The target is 5-hydroxyisourate hydrolase from Pleosporomycetidae.

Target sequence: MSTTETKPPITCHVLDTTVGRPAPSIPVLLTLHNPPPSLSSNPLTFSAQTNSDGRVTSWTPTSPFSASSVENVFQSEEGGEQMWSLRFDTEGYFGGRGVDTFFPEVEVRFRIKECQRGLRGGRREHFHVPVLLGPFGYTTYRGS

Starting binder sequence: MEIIRVRVSPDLEAVEATYKGRERTPRELPGEDGTRVFFFPFEDPSLALVIDPDGNIHLALEAPGKPVTVEVEFEN

In silico complex, binder last:
């Protein structure tokens, strides 16, 4: 259960471009594909749903027994470059509206370099991933 | 070829688009940290235009099965 704290280093936002409105209640899975072995031998996953503004601003580990938050693994001094992905369950969203989509899901793979996590003299950065979502096309980019 | 023409003033105070002789003022949607997001409700096609604070432009066009060209002109 989330408590009051700083925003996570990775956030996202979904806009439904067919109607020009936020896309709420989309399940989103955040994956760290290459966690430090001391933390896990398997990819670490975190879940959320987009809120009424189409945003994810907090993450829950998919295992209820995990001690690792996104913040903790993002700041890990072990390992270098981190390989992350966001997976949006867009078929369920459009299916609920009676709209067929070409995409059963949308997945955005990205990397976060060691220096971007504030390590080895680098400056810690925030990673916002907006998705402009249509049923037959989408646009994503690194936001501000 | 169908053309959506978008005209943008230098200060982003006037953003307009024309499609098939119809002019639309966009609906502005919330953006982050100075990012501006404009939605043009042409019904078919639909267009979203994002202008970030550095002036980069991102477009999302939904026009399945038909060729559409988007022209964006920044006025002085």
């Amino acid at each position: 259960m989330s408590t009051t704290e700083t925003k996570p280093p990775i956030t996202c936002h979904v806009l439904d471009t067919t109607v020009g409105r936020p896309a709420p209640s989309i399940p989103v899975l955040l994956t760290l594909h290459n966690p430090p072995p001391s933390l896990s031998s398997n990819p670490l996953t975190f879940s959320a749903q987009t809120n009424s503004d189409g945003r994810v601003t907090s993450w829950t580990p998919t295992s209820p027994f995990s001690a690792s938050s996104v913040e903790n693994v993002f700041q890990s001094e072990e390992g270098g470059e981190q390989m992350w992905s966001l997976r949006f369950d867009t078929e369920g969203y459009f299916g609920g509206r009676g709209v067929d989509t070409f995409f059963p899901e949308v997945e955005v793979r990205f990397r976060i370099k060691e220096c971007q996590r504030g390590l080895r003299g680098g400056r810690r950065e925030h990673f916002h991933v907006p998705v402009l979502l249509g049923p037959f096309g989408y646009t994503t980019y690194r936001g501000s | 070829m169908e053309i959506i023409r978008v005209r943008v003033s230098p200060d982003l105070e006037a953003v307009e688009a024309t499609y098939k002789g119809r002019e639309r003022t966009p609906r502005e949607l919330p953006g982050e940290d100075g990012t501006r997001v404009f939605f043009f409700p042409f019904e078919d096609p639909s267009l979203a235009l994002v202008i970030d604070p550095d002036g980069n432009i991102h477009l999302a066009l939904e026009a399945p099965g038909k060729p559409v060209t988007v022209e964006v002109e920044f006025e002085n």

All structures and binding outcomes described here were computed, and none was measured in an experiment.

## Mutant 1: position 62

E62N improved predicted binding over the starting minibinder, which could not be placed confidently on the target. The new Asn62, in binder strand 6, only brushed the target's Thr17, Thr18 and Pro135. A shorter, uncharged side chain may have suited these neutral loops better than glutamate. This mutant became the reference, the best design so far and the basis for the next substitution.

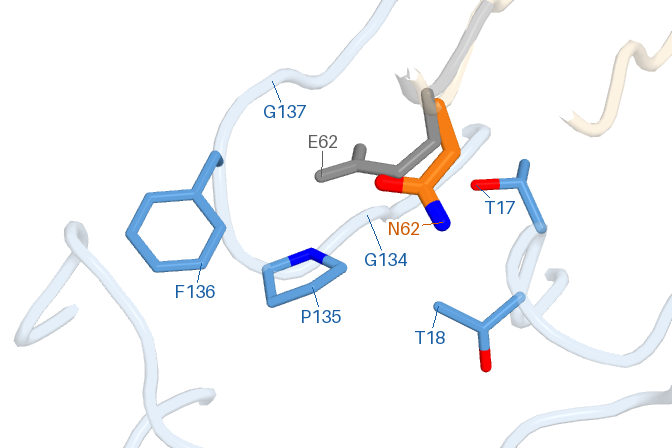
E62N near target Thr17, Thr18 and Pro135, with the old side chain in gray, the new one in orange and target residues in blue. In every panel, a dashed line is a polar contact in that particular model; the text follows the consensus of the predictions, so the two can differ.

## Mutant 2: position 76

N76Q left predicted binding essentially unchanged. Neither amide made steady contact with the target from the binder's C-terminus, so the extra methylene presumably had little to act on. Asn76 stayed.

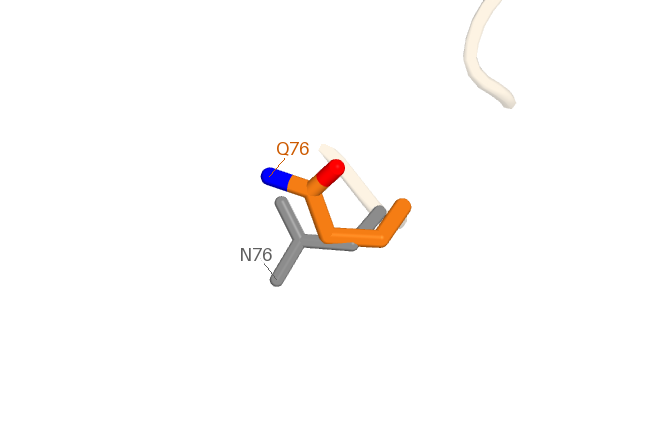
N76Q, with no target residue close enough to draw.

## Mutant 3: positions 3, 31, 39 and 60

With I3V+G31V+F39W+A60N, predicted affinity was higher. In binder strand 4, Phe39 had packed against the target's Thr17–Gly20 loop. Trp39 still covered Val19 and Gly20 and added a hydrogen bond to the Thr17 backbone, something a phenyl ring cannot do. Asn60 kept alanine's packing on target Leu132 while hydrogen bonding to its backbone and to Thr17 and Thr139.

Val31 grazed target His13, Leu15 and Arg55, and position 3 stayed out of contact. The new hydrogen bonds plausibly helped, although no substitution was isolated. All four entered the reference.

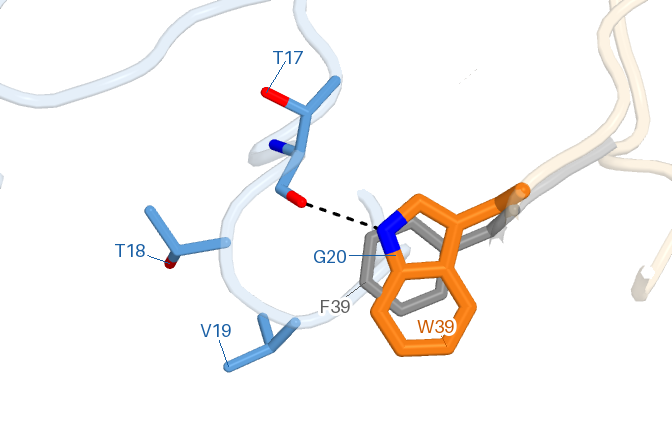
F39W beside target Thr17, Thr18, Val19 and Gly20.

## Mutant 4: positions 31, 39, 50 and 60

Computed binding fell sharply with V31A+W39F+V50P+N60A, and no reliable pose remained. The reversions removed the side chains through which Trp39 and Asn60 had bonded to target Thr17. Proline, which lacks a backbone NH, may also have disturbed binder strand 5, where Val50 had rested on target Tyr141. The mutant was discarded.

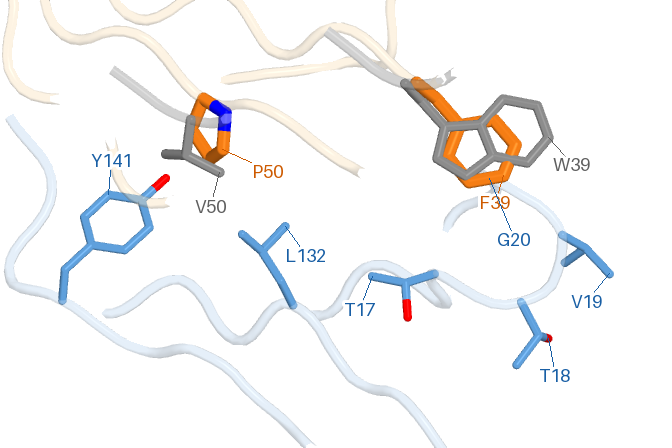
W39F and V50P with target Thr17–Gly20, Leu132 and Tyr141.

## Mutant 5: positions 39 and 46

W39R+S46V was expected to be a much weaker binder and was set aside. Its placement was uncertain. The binder's Trp39 and Ser46 had both hydrogen bonded to the backbone of target Thr17. Valine has no hydroxyl, and flexible, charged arginine is a poor stand-in for a flat ring against Val19 and Gly20, so either could have been responsible.

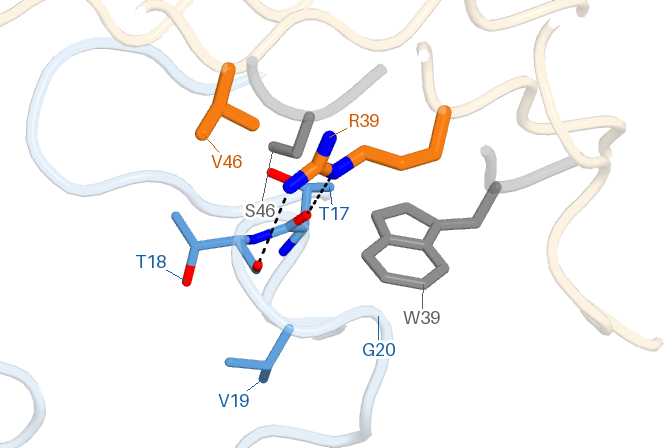
W39R and S46V at the target's Thr17–Gly20 loop.

## Mutant 6: positions 29 and 62

L29Y+N62A greatly reduced predicted binding, leaving no dependable pose. The binder's Leu29 had packed from a loop onto target Leu15 and Gly20, where tyrosine may have been too bulky. Alanine, meanwhile, could not replace the hydrogen bond that Asn62 now made to target Thr17. Neither substitution was kept.

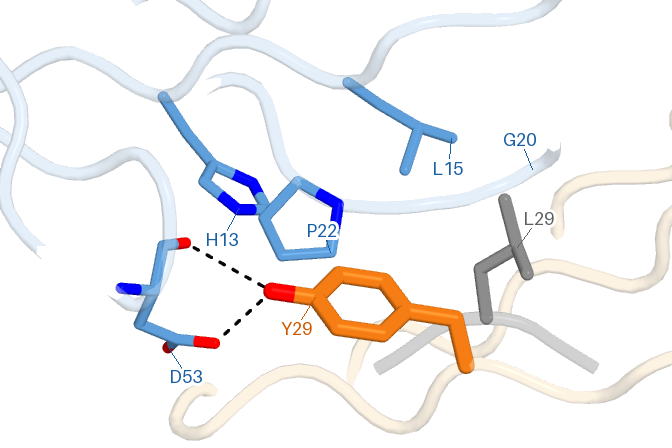
L29Y near target His13, Leu15 and Gly20.

## Mutant 7: positions 31, 33, 59 and 62

Predicted affinity was far lower for V31Q+D33S+L59D+N62D, which could not be docked with confidence and was dropped. Binder Val31 and Leu59 had touched the target only lightly, and Asp33 had bonded to target Ser144 through its backbone. Asp62 kept asparagine's shape but lost its NH₂ donor, possibly weakening the link to target Thr17. Two new negative charges in strand 6 may also have been costly.

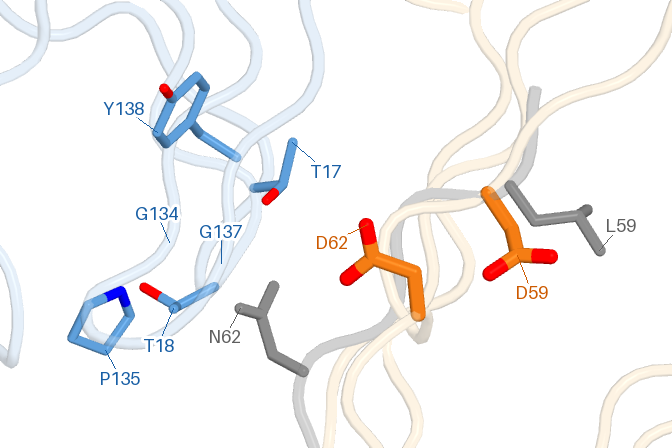
N62D and L59D laid onto the earlier design's pose, near target Thr17, Thr18, Gly137 and Tyr138.

## Mutant 8: position 48

A48Q alone sent computed binding steeply down. Ala48, in binder strand 5, had made only slight contact with target Thr17 and Leu132, yet with glutamine the model found no convincing complex. Light contact need not mean spare room, and the longer side chain probably did not fit. Alanine was retained.

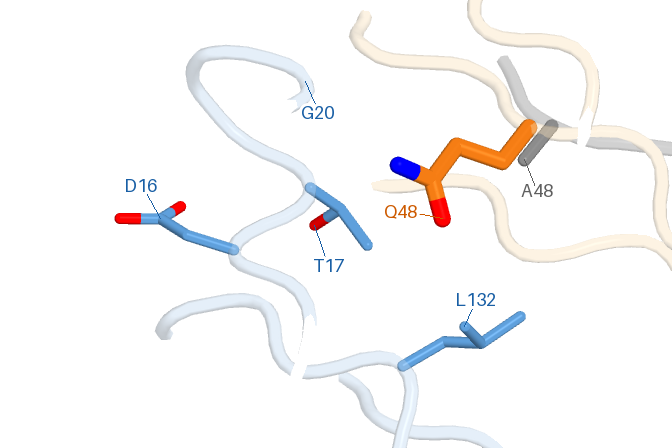
A48Q near target Thr17 and Leu132.

## Mutant 9: positions 33 and 67

D33P+P67R was expected to be a stronger binder and became the reference. The binder's Pro33 kept the backbone hydrogen bond to target Ser144 that aspartate had made, while position 67 had no steady contact before or after. The contacts did not explain the gain, though proline may have stiffened the loop around position 33.

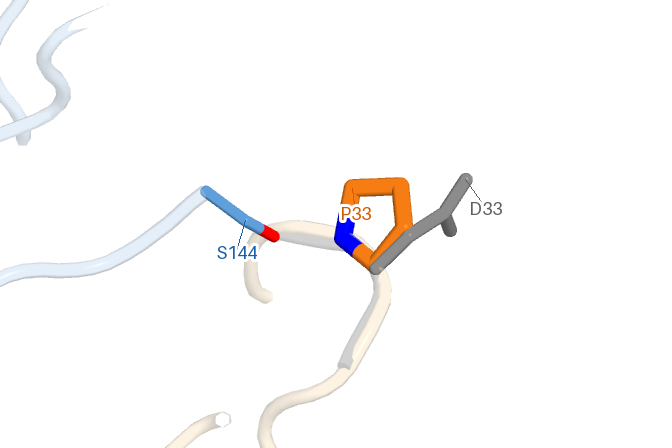
D33P beside target Ser144.

## Mutant 10: position 35

T35D reduced predicted binding markedly and was not adopted here. In a binder loop, Thr35 had packed on target Tyr141, whereas Asp35 merely skimmed Tyr141, Gly143 and Ser144. Nearby, the binder's Glu32 lost its hydrogen bond to Tyr141 and its packing on Gly143. In this setting, aspartate apparently gave up packing without finding a polar partner.

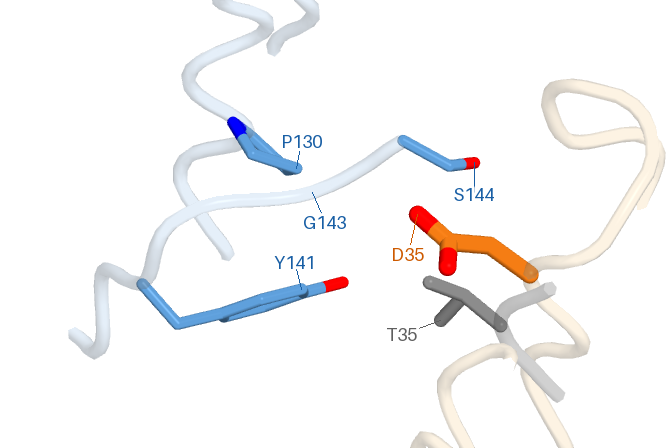
T35D near target Tyr141, Gly143 and Ser144.

## Mutant 11: positions 14, 35, 42 and 50

Computed binding went up with A14S+T35D+F42Y+V50A, and all four were carried forward. This time Asp35 packed on target Gly143 and Ser144 and hydrogen bonded to Ser144, including its backbone. Binder Glu32 again lost its earlier contacts but formed a salt bridge with target Arg55, and binder Val37 settled on target Leu15.

Ala50 still packed on target Tyr141, while positions 14 and 42 made no steady contact. The smaller residue at 50 may have let the loop reseat, but that was not tested separately. The value of Asp35 evidently depended on the substitutions around it.

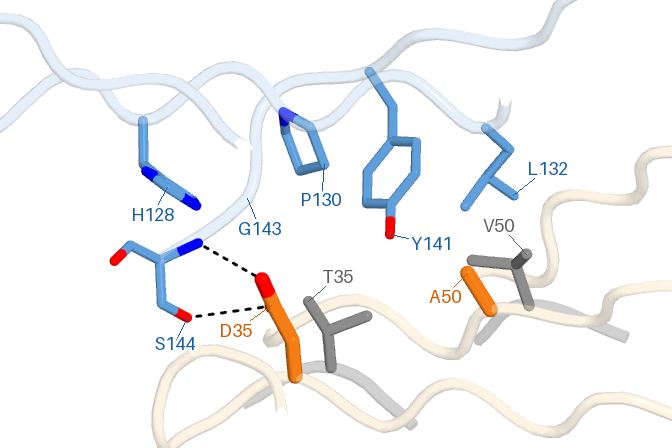
T35D and V50A near target Tyr141, Gly143 and Ser144.

## Mutant 12: position 49

L49V raised predicted affinity, giving a new reference. Neither residue at this strand 5 position touched the target steadily, so any effect was probably indirect. Valine favors β-strands and may have steadied the binder between Ala48 and Ala50, both of which met the target.

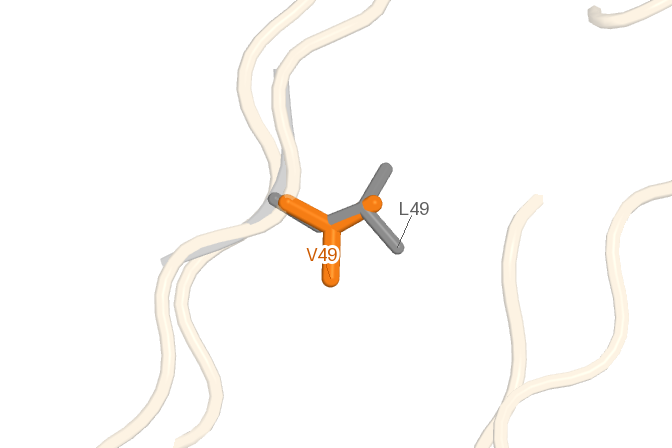
L49V, with no target residue near enough to be shown.

## Mutant 13: positions 30 and 53

For P30Y+P53L, predicted binding was strongly reduced. Binder Tyr30 traded proline's backbone hydrogen bond to target Arg55 for packing on His13 and Arg55 and a bond to the target's Asp53 backbone. Binder Leu53 kept proline's contact with Ser144 but lost Gly143.

Elsewhere, the binder's Pro33 and Asp35 each lost a hydrogen bond to Ser144, and Glu32 left target His128. Replacing the prolines may have shifted the loops at a cost the new contacts could not repay. Both prolines stayed.

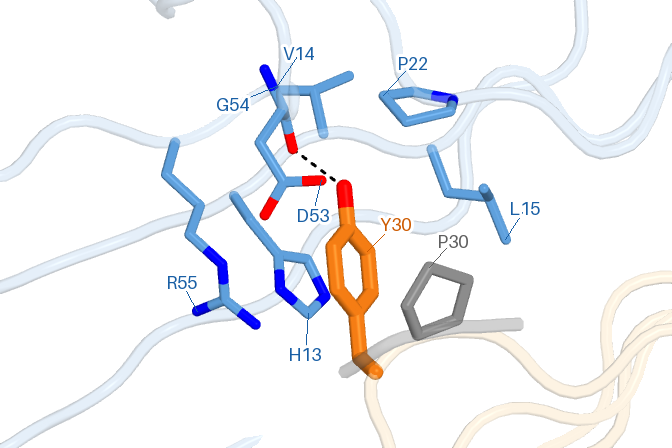
P30Y beside target His13, Asp53 and Arg55.

## Mutant 14: positions 48, 53, 60 and 62

A48L+P53L+N60T+N62T was expected to bind far more weakly, had no trustworthy pose and was rejected. Both binder asparagines had bonded to target Thr17, and Asn60 had also reached the backbones of Leu132 and Gly137. Threonine is shorter and may have been unable to span these partners. Crowding by Leu48 or the loss of Pro53 could also have contributed.

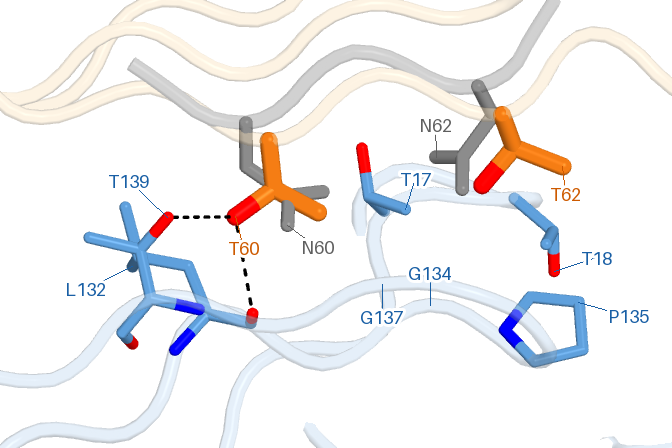
N60T and N62T near target Thr17, Leu132 and Gly137.

## Mutant 15: position 62

The reversion N62E lowered predicted affinity substantially. Asn62 had hydrogen bonded to target Thr17, including its backbone, but glutamate instead reached Gly134 and the Gly137 backbone. Binder Ala48 lost its packing on Thr17, and Asn60 its bond to Gly137. Together with the first mutant, this suggested that the short, neutral amide helped seat the binder on Thr17. Asn62 was kept.

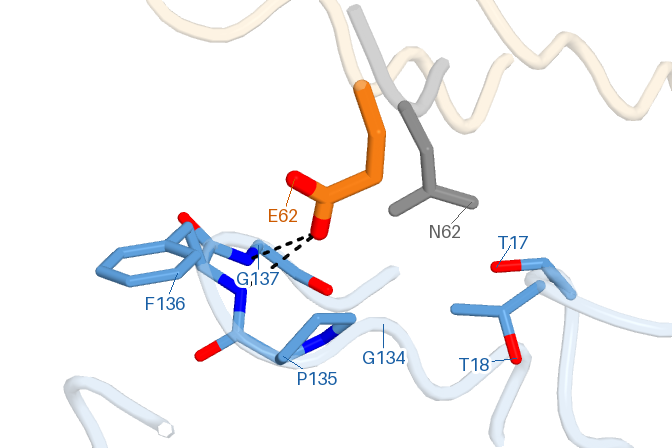
N62E near target Thr17, Gly134 and Gly137.

## Mutant 16: position 48

With A48I, computed binding dropped heavily and the pose became uncertain. The binder's Ala48 had packed directly on target Thr17. Since hydrophobic isoleucine fared like polar glutamine, size was the likelier obstacle, and alanine remained.

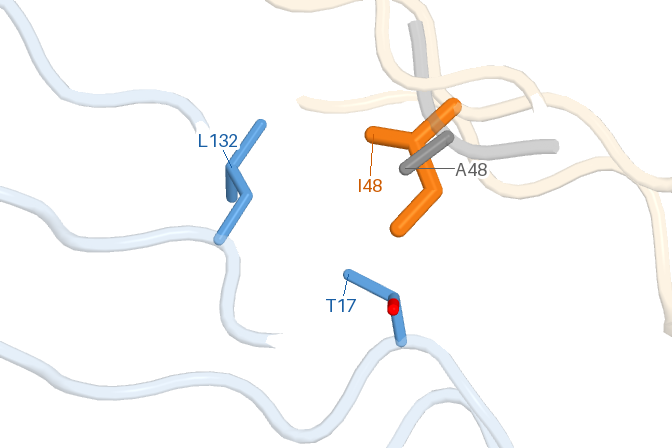
A48I beside target Thr17 and Leu132.

## Mutant 17: positions 35 and 39

D35T+W39Y was predicted to be a considerably weaker binder and was not kept. Binder Tyr39 preserved tryptophan's packing and its bond to the target's Thr17 backbone, even adding one to Thr18. Thr35, however, lost aspartate's hydrogen bonds to target Ser144, and binder Ala48 came off Thr17. The contacts pointed more toward position 35, though the two effects were not separated.

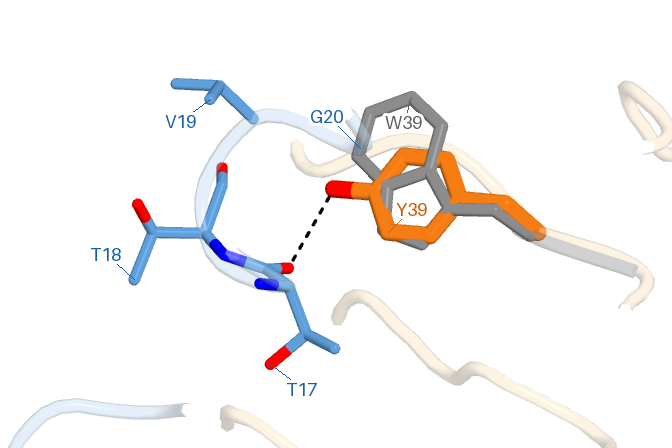
W39Y against the target's Thr17–Gly20 loop.

## What this target wants from a binder

The best design was mutant 12, with a confidently modelled interface and far higher predicted affinity than the start. It carried I3V+A14S+G31V+D33P+T35D+F39W+F42Y+L49V+V50A+A60N+E62N+P67R.

Final binder sequence: MEVIRVRVSPDLESVEATYKGRERTPRELPVEPGDRVFWFPYEDPSLAVAIDPDGNIHLNLNAPGKRVTVEVEFEN

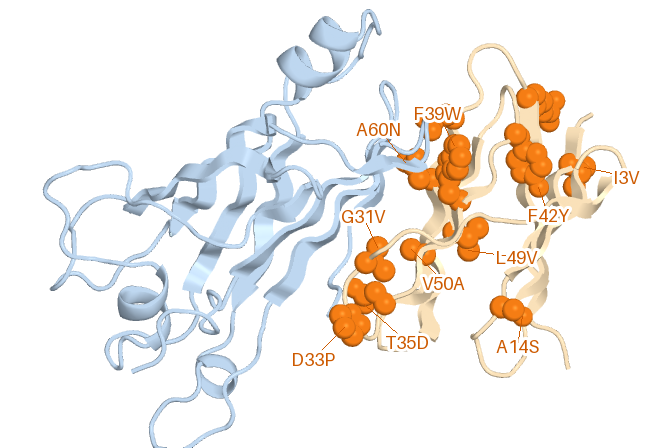
The final complex, with the target in pale blue, the binder in pale orange and side chains that differ from the start as orange spheres.

The predictions favored a binder built around target Thr17. Binder positions 60 and 62 were best served by short, neutral amides, with a hydroxyl at 46 and a small alanine at 48. At 39 they favored tryptophan, which could both donate a hydrogen bond and cover target Val19 and Gly20.

At the target's C-terminal end, binder Ala50, Asp52 and His58 packed on Tyr141, while Pro33, Asp35 and Pro53 held Ser144. Aspartate at 35 was favored only alongside the substitutions that accompanied its hydrogen bonds there. Binder Glu32 supplied a negative charge for target Arg55, and the aliphatic Leu29 and Val37 lay on Gly20 and Leu15.

The predictions most clearly disfavored larger side chains at 48 and glutamate at 62. They also argued against combinations that stripped hydrogen bonding groups from around Thr17 or replaced the loop prolines at 30 and 53, although the share of each substitution in those losses remained unresolved.